Engineer: The surface this nanobody covers is a mostly helical patch on a bacterial ribosomal protein, mixing small, hydrophobic and charged side chains.

The target is: MRGHRDLKVYQSVYRLAMEIFNESKIFPKEERYSLTDQVRRSSRSVAANIAEGYRKRRYPNMFVSKMADADSEATETQVWLDFACDCDYLSQERRDKLVSGYEEVGRMLGSMMSTPEKFKI

The starting nanobody is: QVQLVESGGGSVQPGESLRLSCQASGRITSIHYMAWYRQAPGKQRELVARITESGSTIYGDSAWGRFTISRDNTRNTVYLQMTSLNVEDTAVYYCNGIIRTEDDPDPYSNYWGRGTQVTVSS

In silico complex, binder last:
């Protein structure tokens, strides 16, 4: 494994963050420093926390803590997606696809947190 | 230290319901989530359901539509309401928690209960 970039969960959250970046380009200008900023920040933070947790995998509790942080950011991203959909910035179909992606991320992070010894070096 | 104690398991007939409970004890400061996993003989352990501190839930494929996870924050307890049980639900059901304590407040830790047997037979 050549680092965090080889993790399936990392590749998934990176792709989801890029999808959110592209979808949010058309969000209204008045959201630029609010919803748009928040959803971009939280979606990117999922990836950052996974990368940090991977580097700390020598220490299982630190690994679990960073994956829990990533999981929290993934949940927060889903909240922002719900708002974006309810404000009519994002179609229901696109919101459902993105949220389903983050639910899969939650299952992968949960598997990692429940068996941290599999990642220990 | 944290202990997770499951209860509510037992033997039932197909179509019946069971409610599992898991109580977390110890000097708990926060719970990221609590979850139910299950393991049938000869199978790998699989997620049944999880619930975060804020109430957000994720269900495994086999539980969707039939099982409901819920929590009681005042007693650090989670429940799994299982309905329309069938023989393929026969397994040991394990409580899992990602929990932070007063004695080690910085990192979350992973905790497992000992499990409770659920048997569905005709």
């Amino acid at each position: 494994m050549r680092g965090h970039r080889d993790l399936k969960v990392y590749q998934s959250v990176y792709r989801l963050a890029m999808e959110i970046f592209n979808e949010s380009k058309i969000f209204p200008k008045e959201e630029r420093y609010s919803l748009t900023d928040q959803v971009r920040r939280s979606s990117r933070s999922v990836a950052a926390n996974i990368a940090e947790g991977y580097r700390k995998r020598r220490y299982p509790n630190m690994f679990v803590s960073k994956m829990a942080d990533a999981d929290s950011e993934a949940t927060e991203t889903q909240v922002w997606l719900d708002f974006a959909c309810d404000c009519d910035y994002l179609s229901q179909e696109r919101r459902d696809k993105l949220v389903s992606g983050y639910e899969e991320v939650g299952r992968m992070l949960g598997s990692m947190m429940s068996t941290p010894e599999k990642f220990k070096i | 230290q944290v202990q997770l104690v499951e209860s509510g398991g037992g033997s039932v007939q197909p179509g019946e319901s069971l409610r599992l409970s898991c109580q977390a004890s110890g000097r708990i400061t926060s719970i990221h989530y609590m979850a139910w996993y299950r393991q049938a003989p000869g199978k790998q352990r699989e997620l049944v359901a999880r619930i975060t501190e804020s109430g957000s839930t994720i269900y495994g494929d086999s539980a969707w539509g039939r099982f409901t996870i819920s929590r009681d924050n005042t007693r650090n307890t989670v429940y799994l309401q299982m309905t329309s049980l069938n023989v393929e639900d026969t397994a040991v059901y394990y409580c899992n928690g990602i929990i932070r304590t007063e004695d080690d407040p910085d990192p979350y830790s992973n905790y497992w209960g000992r499990g409770t047997q659920v048997t569905v037979s005709s």

Analyst: All structures and binding effects here come from computation, and none is an experimental result. Numbering runs sequentially along each chain, without an antibody scheme. Each variant is compared with the reference, the best design so far.

Engineer: In the binder's CDR1, H32 lies against target A68, D71, S72 and M113 and hydrogen-bonds to D71. What does H32M do?

Analyst: Predicted binding is much weaker, with no reliable pose. Methionine probably cannot replace the ring's hydrogen bond to the carboxylate.

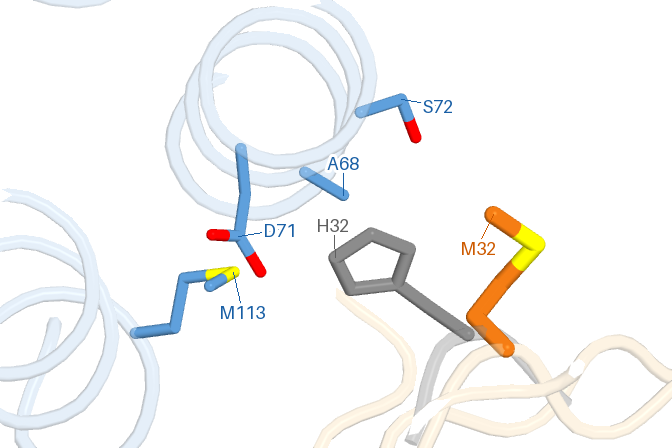
H32M on the earlier pose near target A68, D71, S72 and M113, with the old side chain gray, the new orange and the target blue. In every panel, a dashed line is a polar contact in that particular model; the description keeps to bonds found in a majority of the models.

Engineer: And I98L/N110W in CDR3? I98 touches target V64 and M113, while N110 meets target S114 and hydrogen-bonds to its backbone.

Analyst: The pair scores far below the reference and cannot be placed confidently. Tryptophan may crowd the site, or leucine may fit poorly.

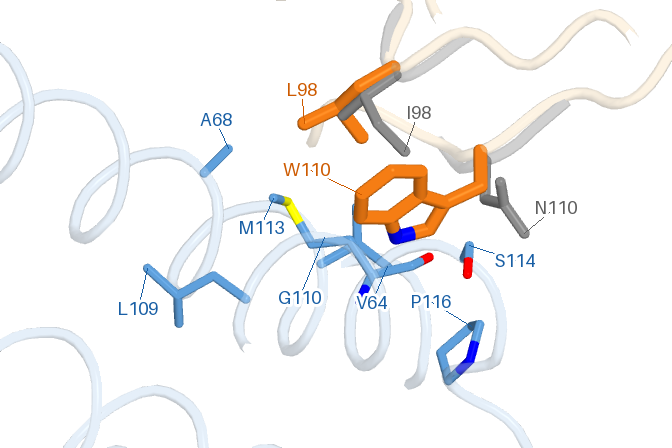
I98L/N110W on the earlier pose near target V64, M113 and S114.

Engineer: Y33 in CDR1 rests on target M113. What about Y33F?

Analyst: Predicted affinity falls sharply, and the pose becomes uncertain. Only a hydroxyl is removed, and tyrosine's contacts don't explain the loss.

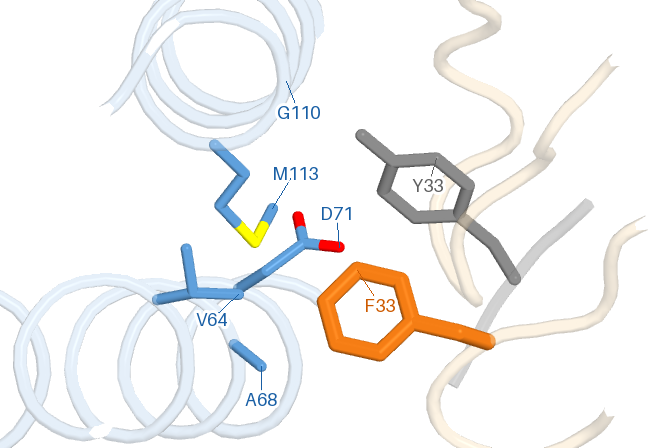
Y33F near target D71, G110 and M113.

Engineer: S109 in CDR3 hydrogen-bonds to target N61. How does S109Q fare?

Analyst: It is predicted to be very harmful. No dependable pose emerges, perhaps because glutamine is too long for this spot.

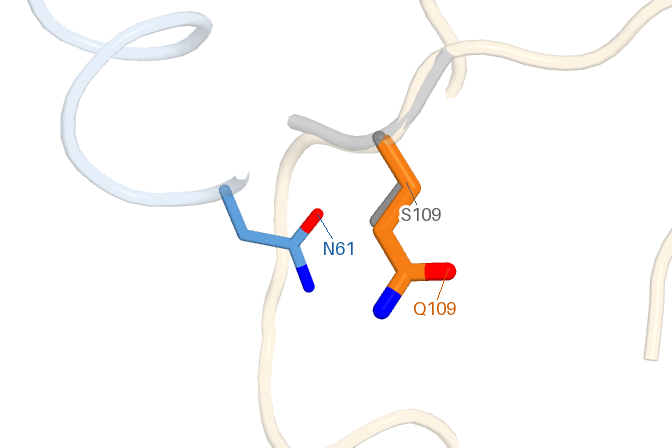
S109Q on the earlier pose beside target N61.

Engineer: S56 in CDR2 just grazes target T75. What happens with S56D?

Analyst: Predicted binding is far weaker, without a settled pose. An unpartnered charge at the rim may be costly. The starting design remains the reference.

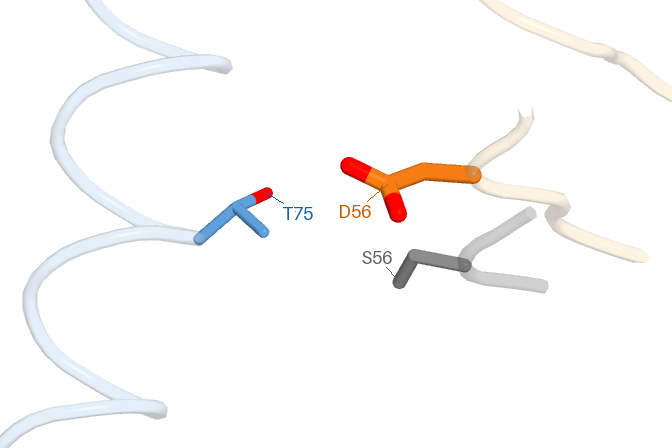
S56D beside target T75.

Engineer: Y33L/T101R changes the tyrosine on target M113 and a CDR3 threonine with no lasting target contact. What follows?

Analyst: Predicted affinity rises greatly, and this becomes the reference. L33 only brushes target D71 and M113, and R101 holds no steady contact. In CDR2, however, R50 now meets target G106 and hydrogen-bonds to its backbone, while I58 reaches target E103. The smaller leucine may let CDR2 settle closer, but neither substitution can be credited alone.

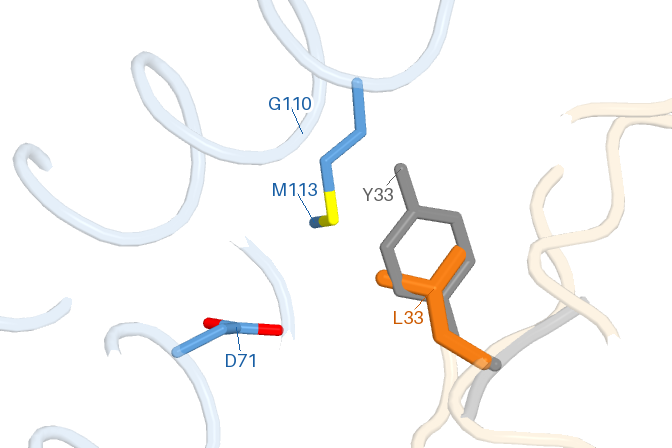
Y33L near target D71, G110 and M113.

Engineer: L33Y/D106G restores tyrosine in place of that lightly touching leucine and removes a CDR3 side chain lying against target N61. How does it compare?

Analyst: It scores far below the reference, with no trustworthy placement. The returning bulk, the missing aspartate or a floppier loop could be responsible.

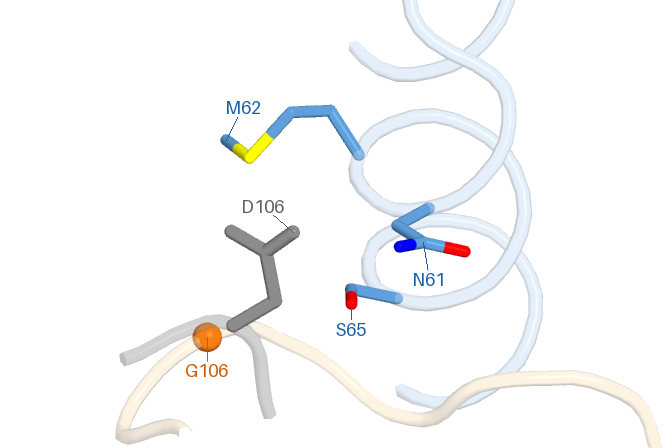
D106G on the earlier pose near target N61, M62 and S65.

Engineer: Binder I58 spans target E103, G106 and R107. What does I58V do?

Analyst: Predicted affinity falls steeply, leaving the pose unresolved. Valine is one carbon smaller and may underfill the space over the target's glycine.

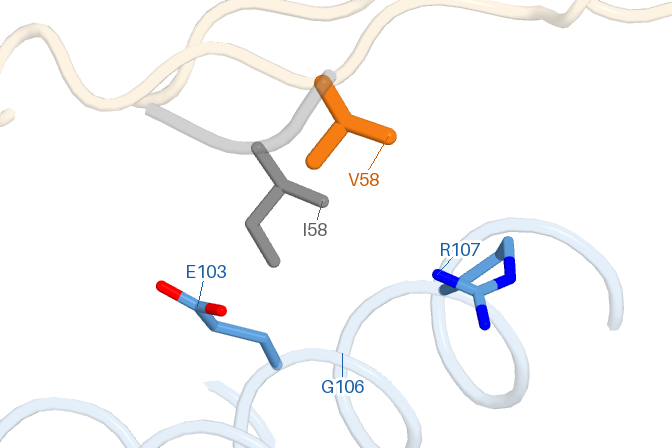
I58V near target E103, G106 and R107.

Engineer: And H32D/R50H? H32 hydrogen-bonds to target D71, while R50 forms a salt bridge with it and also engages target G106.

Analyst: Together they are predicted to be very harmful, and no clear pose remains. Aspartate could repel D71, and the shorter, mostly neutral histidine is unlikely to keep the salt bridge. Their shares are unknown.

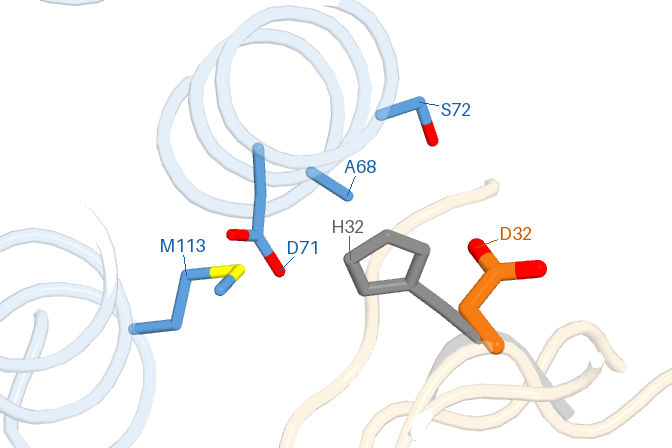
H32D on the earlier pose near target A68, D71, S72 and M113.

Engineer: What about I58W, replacing the isoleucine across target E103, G106 and R107?

Analyst: Predicted binding is much weaker, and the binder's position is unclear. With valine also disfavored, the site seems to need a closely matched size and shape.

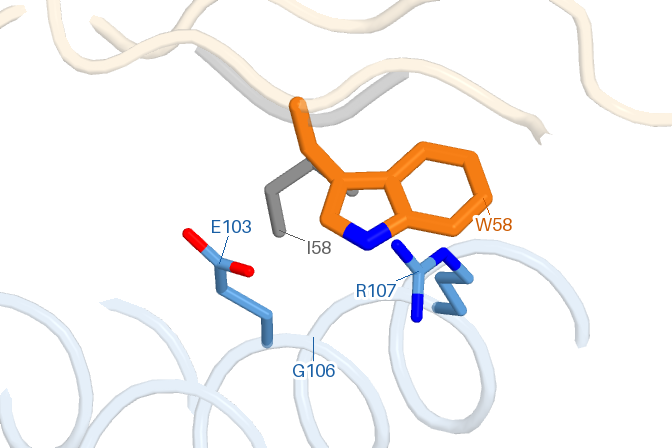
I58W on the earlier pose near target E103, G106 and R107.

Engineer: H32N/S109G changes the hydrogen-bond partners of target D71 and N61, respectively. What is the result?

Analyst: The variant scores far below the reference and lacks a convincing pose. Asparagine may not reproduce the ring's packing, or glycine may loosen CDR3.

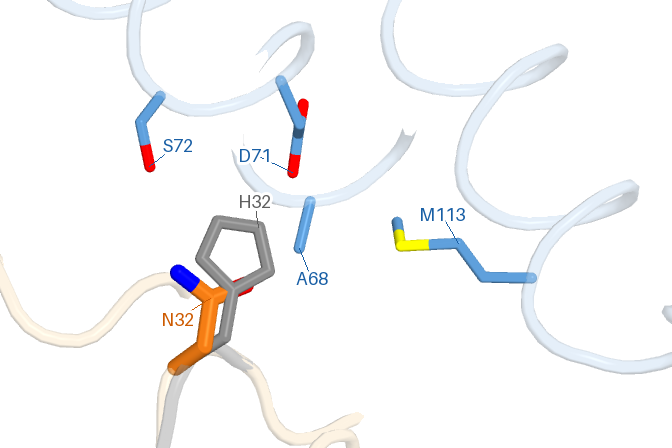
H32N on the earlier pose near target A68, D71, S72 and M113.

Engineer: Binder L33 only skims target D71 and M113. How does L33I do?

Analyst: Predicted affinity falls a long way, and I33 keeps no steady target contact. Branching next to the backbone may disturb how the binder seats, though leucine's light contacts hardly explain so large an effect.

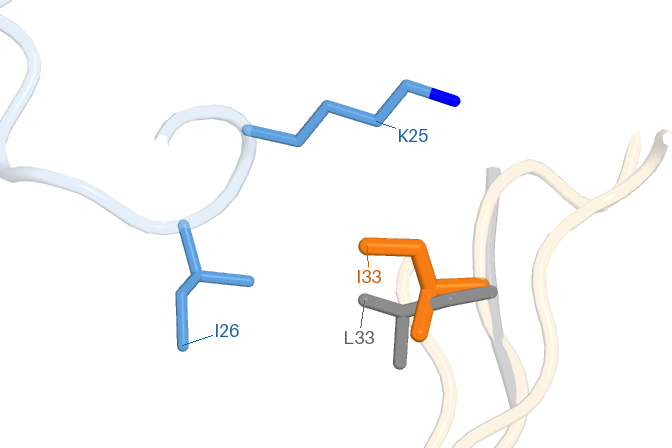
L33I with the old binder laid onto the new pose, near target K25 and I26.

Engineer: E53 in CDR2 has no persistent target contact. What about E53S?

Analyst: Predicted binding is stronger, so E53S joins the reference. Serine makes no steady contact either, leaving the gain unexplained by contacts. Removing a negative charge might help at longer range.

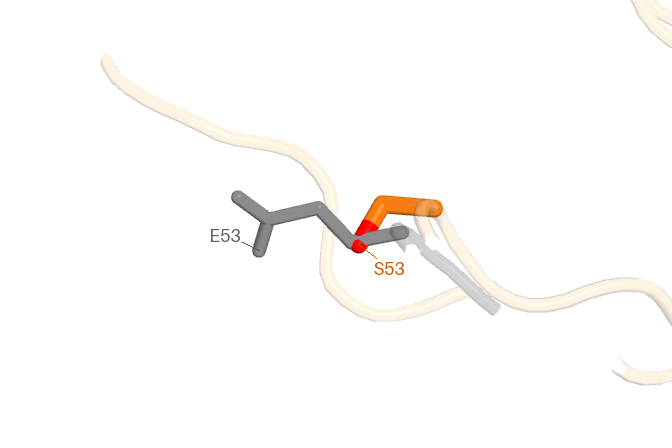
E53S, with no target residue close enough to be drawn.

Engineer: And S109N/N110Q? S109 hydrogen-bonds to target N61, while N110 bonds to the backbone of target S114 and touches S114 and P116.

Analyst: This is predicted to be very harmful, with no reliable docking arrangement. Both side chains stay polar but grow, so either may overshoot its partner.

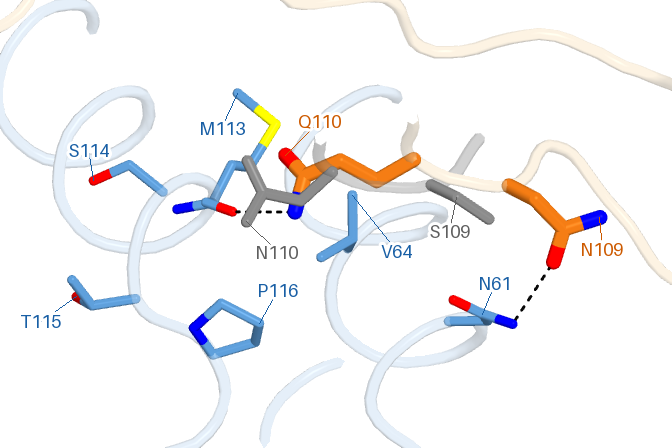
S109N/N110Q near target N61, S114 and P116.

Engineer: What does N110S alone do at that contact with target S114 and P116?

Analyst: It is predicted to be harmless, scoring about level, and is not carried forward. Serine hydrogen-bonds to the backbones of target M113 and S114 and still touches S114, but loses P116. Binder N96 gains contact with S114, while binder I98 leaves target V64. These trades may cancel.

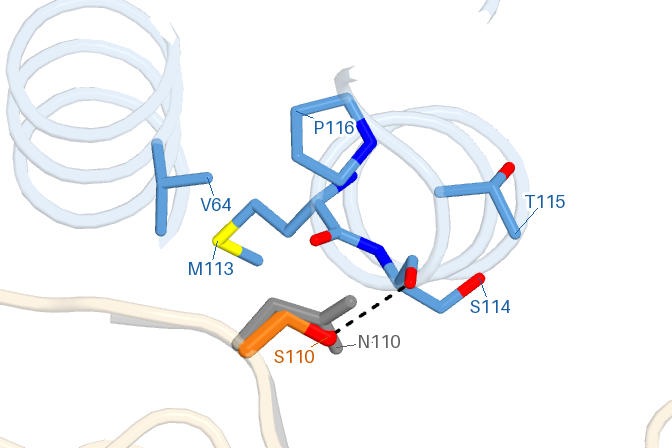
N110S near target M113, S114 and P116.

Engineer: How about I58P, at the isoleucine covering target E103, G106 and R107?

Analyst: It scores far below the reference. Proline keeps only R107. Binder R50 loses its salt bridge to target D71, binder H32 leaves target S72, and binder L47 leaves target R107. New hydrogen bonds from binder Y37 and N96 to target S114, and an R50 contact with target G110, apparently cannot compensate. The whole interface seems to shift.

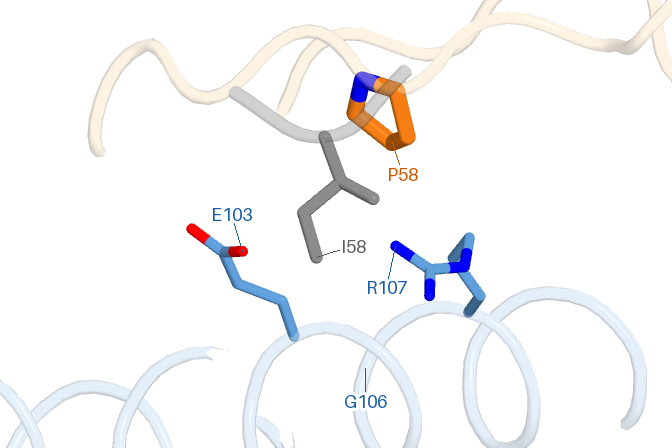
I58P near target E103, G106 and R107.

Engineer: S109A removes the hydroxyl that bonds to target N61. What happens?

Analyst: Predicted affinity is about unchanged, and the reference keeps serine. Alanine just grazes target N61 and V64. Given the glutamine result, small size probably matters more here than the hydrogen bond.

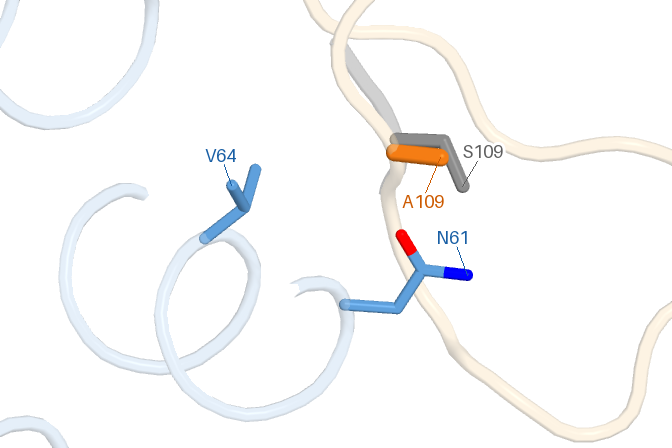
S109A near target N61 and V64.

Engineer: In the reference, CDR3's P107 rests against target S65. What does P107A do?

Analyst: It is predicted to be helpful and is kept. Alanine lies against target N61 instead, while binder H32 loses contact with target S72. Releasing proline's backbone constraint may let the loop sit more comfortably.

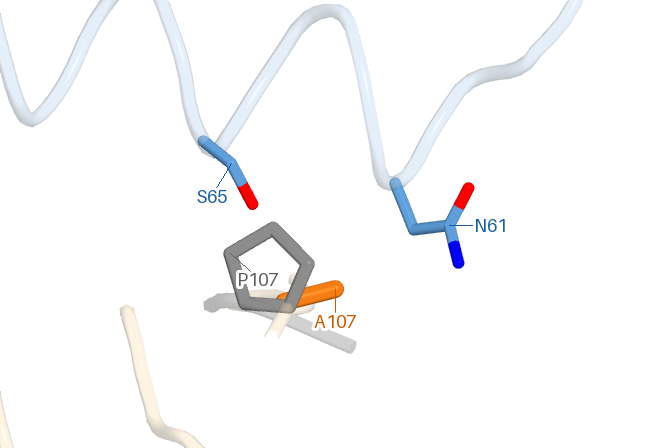
P107A near target N61 and S65.

Engineer: Which design comes out best overall?

Analyst: The one carrying Y33L/E53S/T101R/P107A. Its predicted binding is far stronger than the starting design's, and its interface is modelled with confidence.

Its sequence is: QVQLVESGGGSVQPGESLRLSCQASGRITSIHLMAWYRQAPGKQRELVARITSSGSTIYGDSAWGRFTISRDNTRNTVYLQMTSLNVEDTAVYYCNGIIRREDDPDAYSNYWGRGTQVTVSS

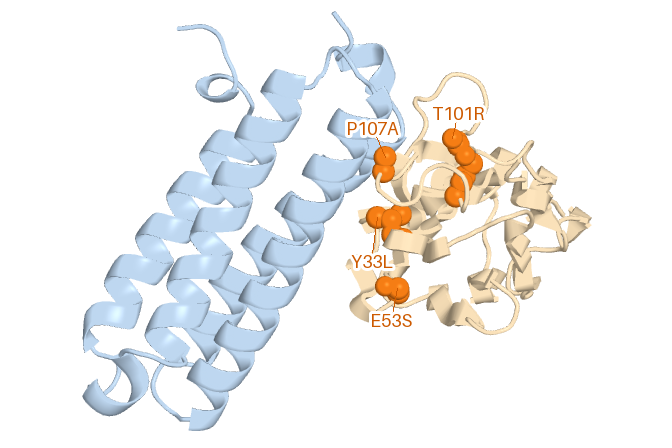
The final complex, with the target pale blue, the binder pale orange and the side chains that differ from the start as orange spheres.

Engineer: So what does this target want from a binder?

Analyst: The predictions favor two partners for target D71: histidine at binder position 32, which also covers target A68 and M113, and arginine at 50, which also reaches the backbone of target G106. They favor isoleucine at 58 across target E103, G106 and R107, with binder L47 and the backbone of Y59 also engaging that arginine.

In CDR3, I98 supplies hydrophobic contact with target V64 and M113, and Y108 sits on target S65 and A68. Binder N110 and framework W112 hydrogen-bond to the backbone of target S114. Compact residues suit this loop: alanine at 107, serine or alanine at 109, and asparagine or serine at 110.

Positions with little direct contact count too, with serine favored at binder 53 and leucine at 33 alongside arginine at 101. The predictions argue against methionine at 32, phenylalanine or isoleucine at 33, aspartate at 56, glutamine at 109, and valine, tryptophan or proline at 58. Even a conservative substitution can sharply weaken predicted binding on this surface.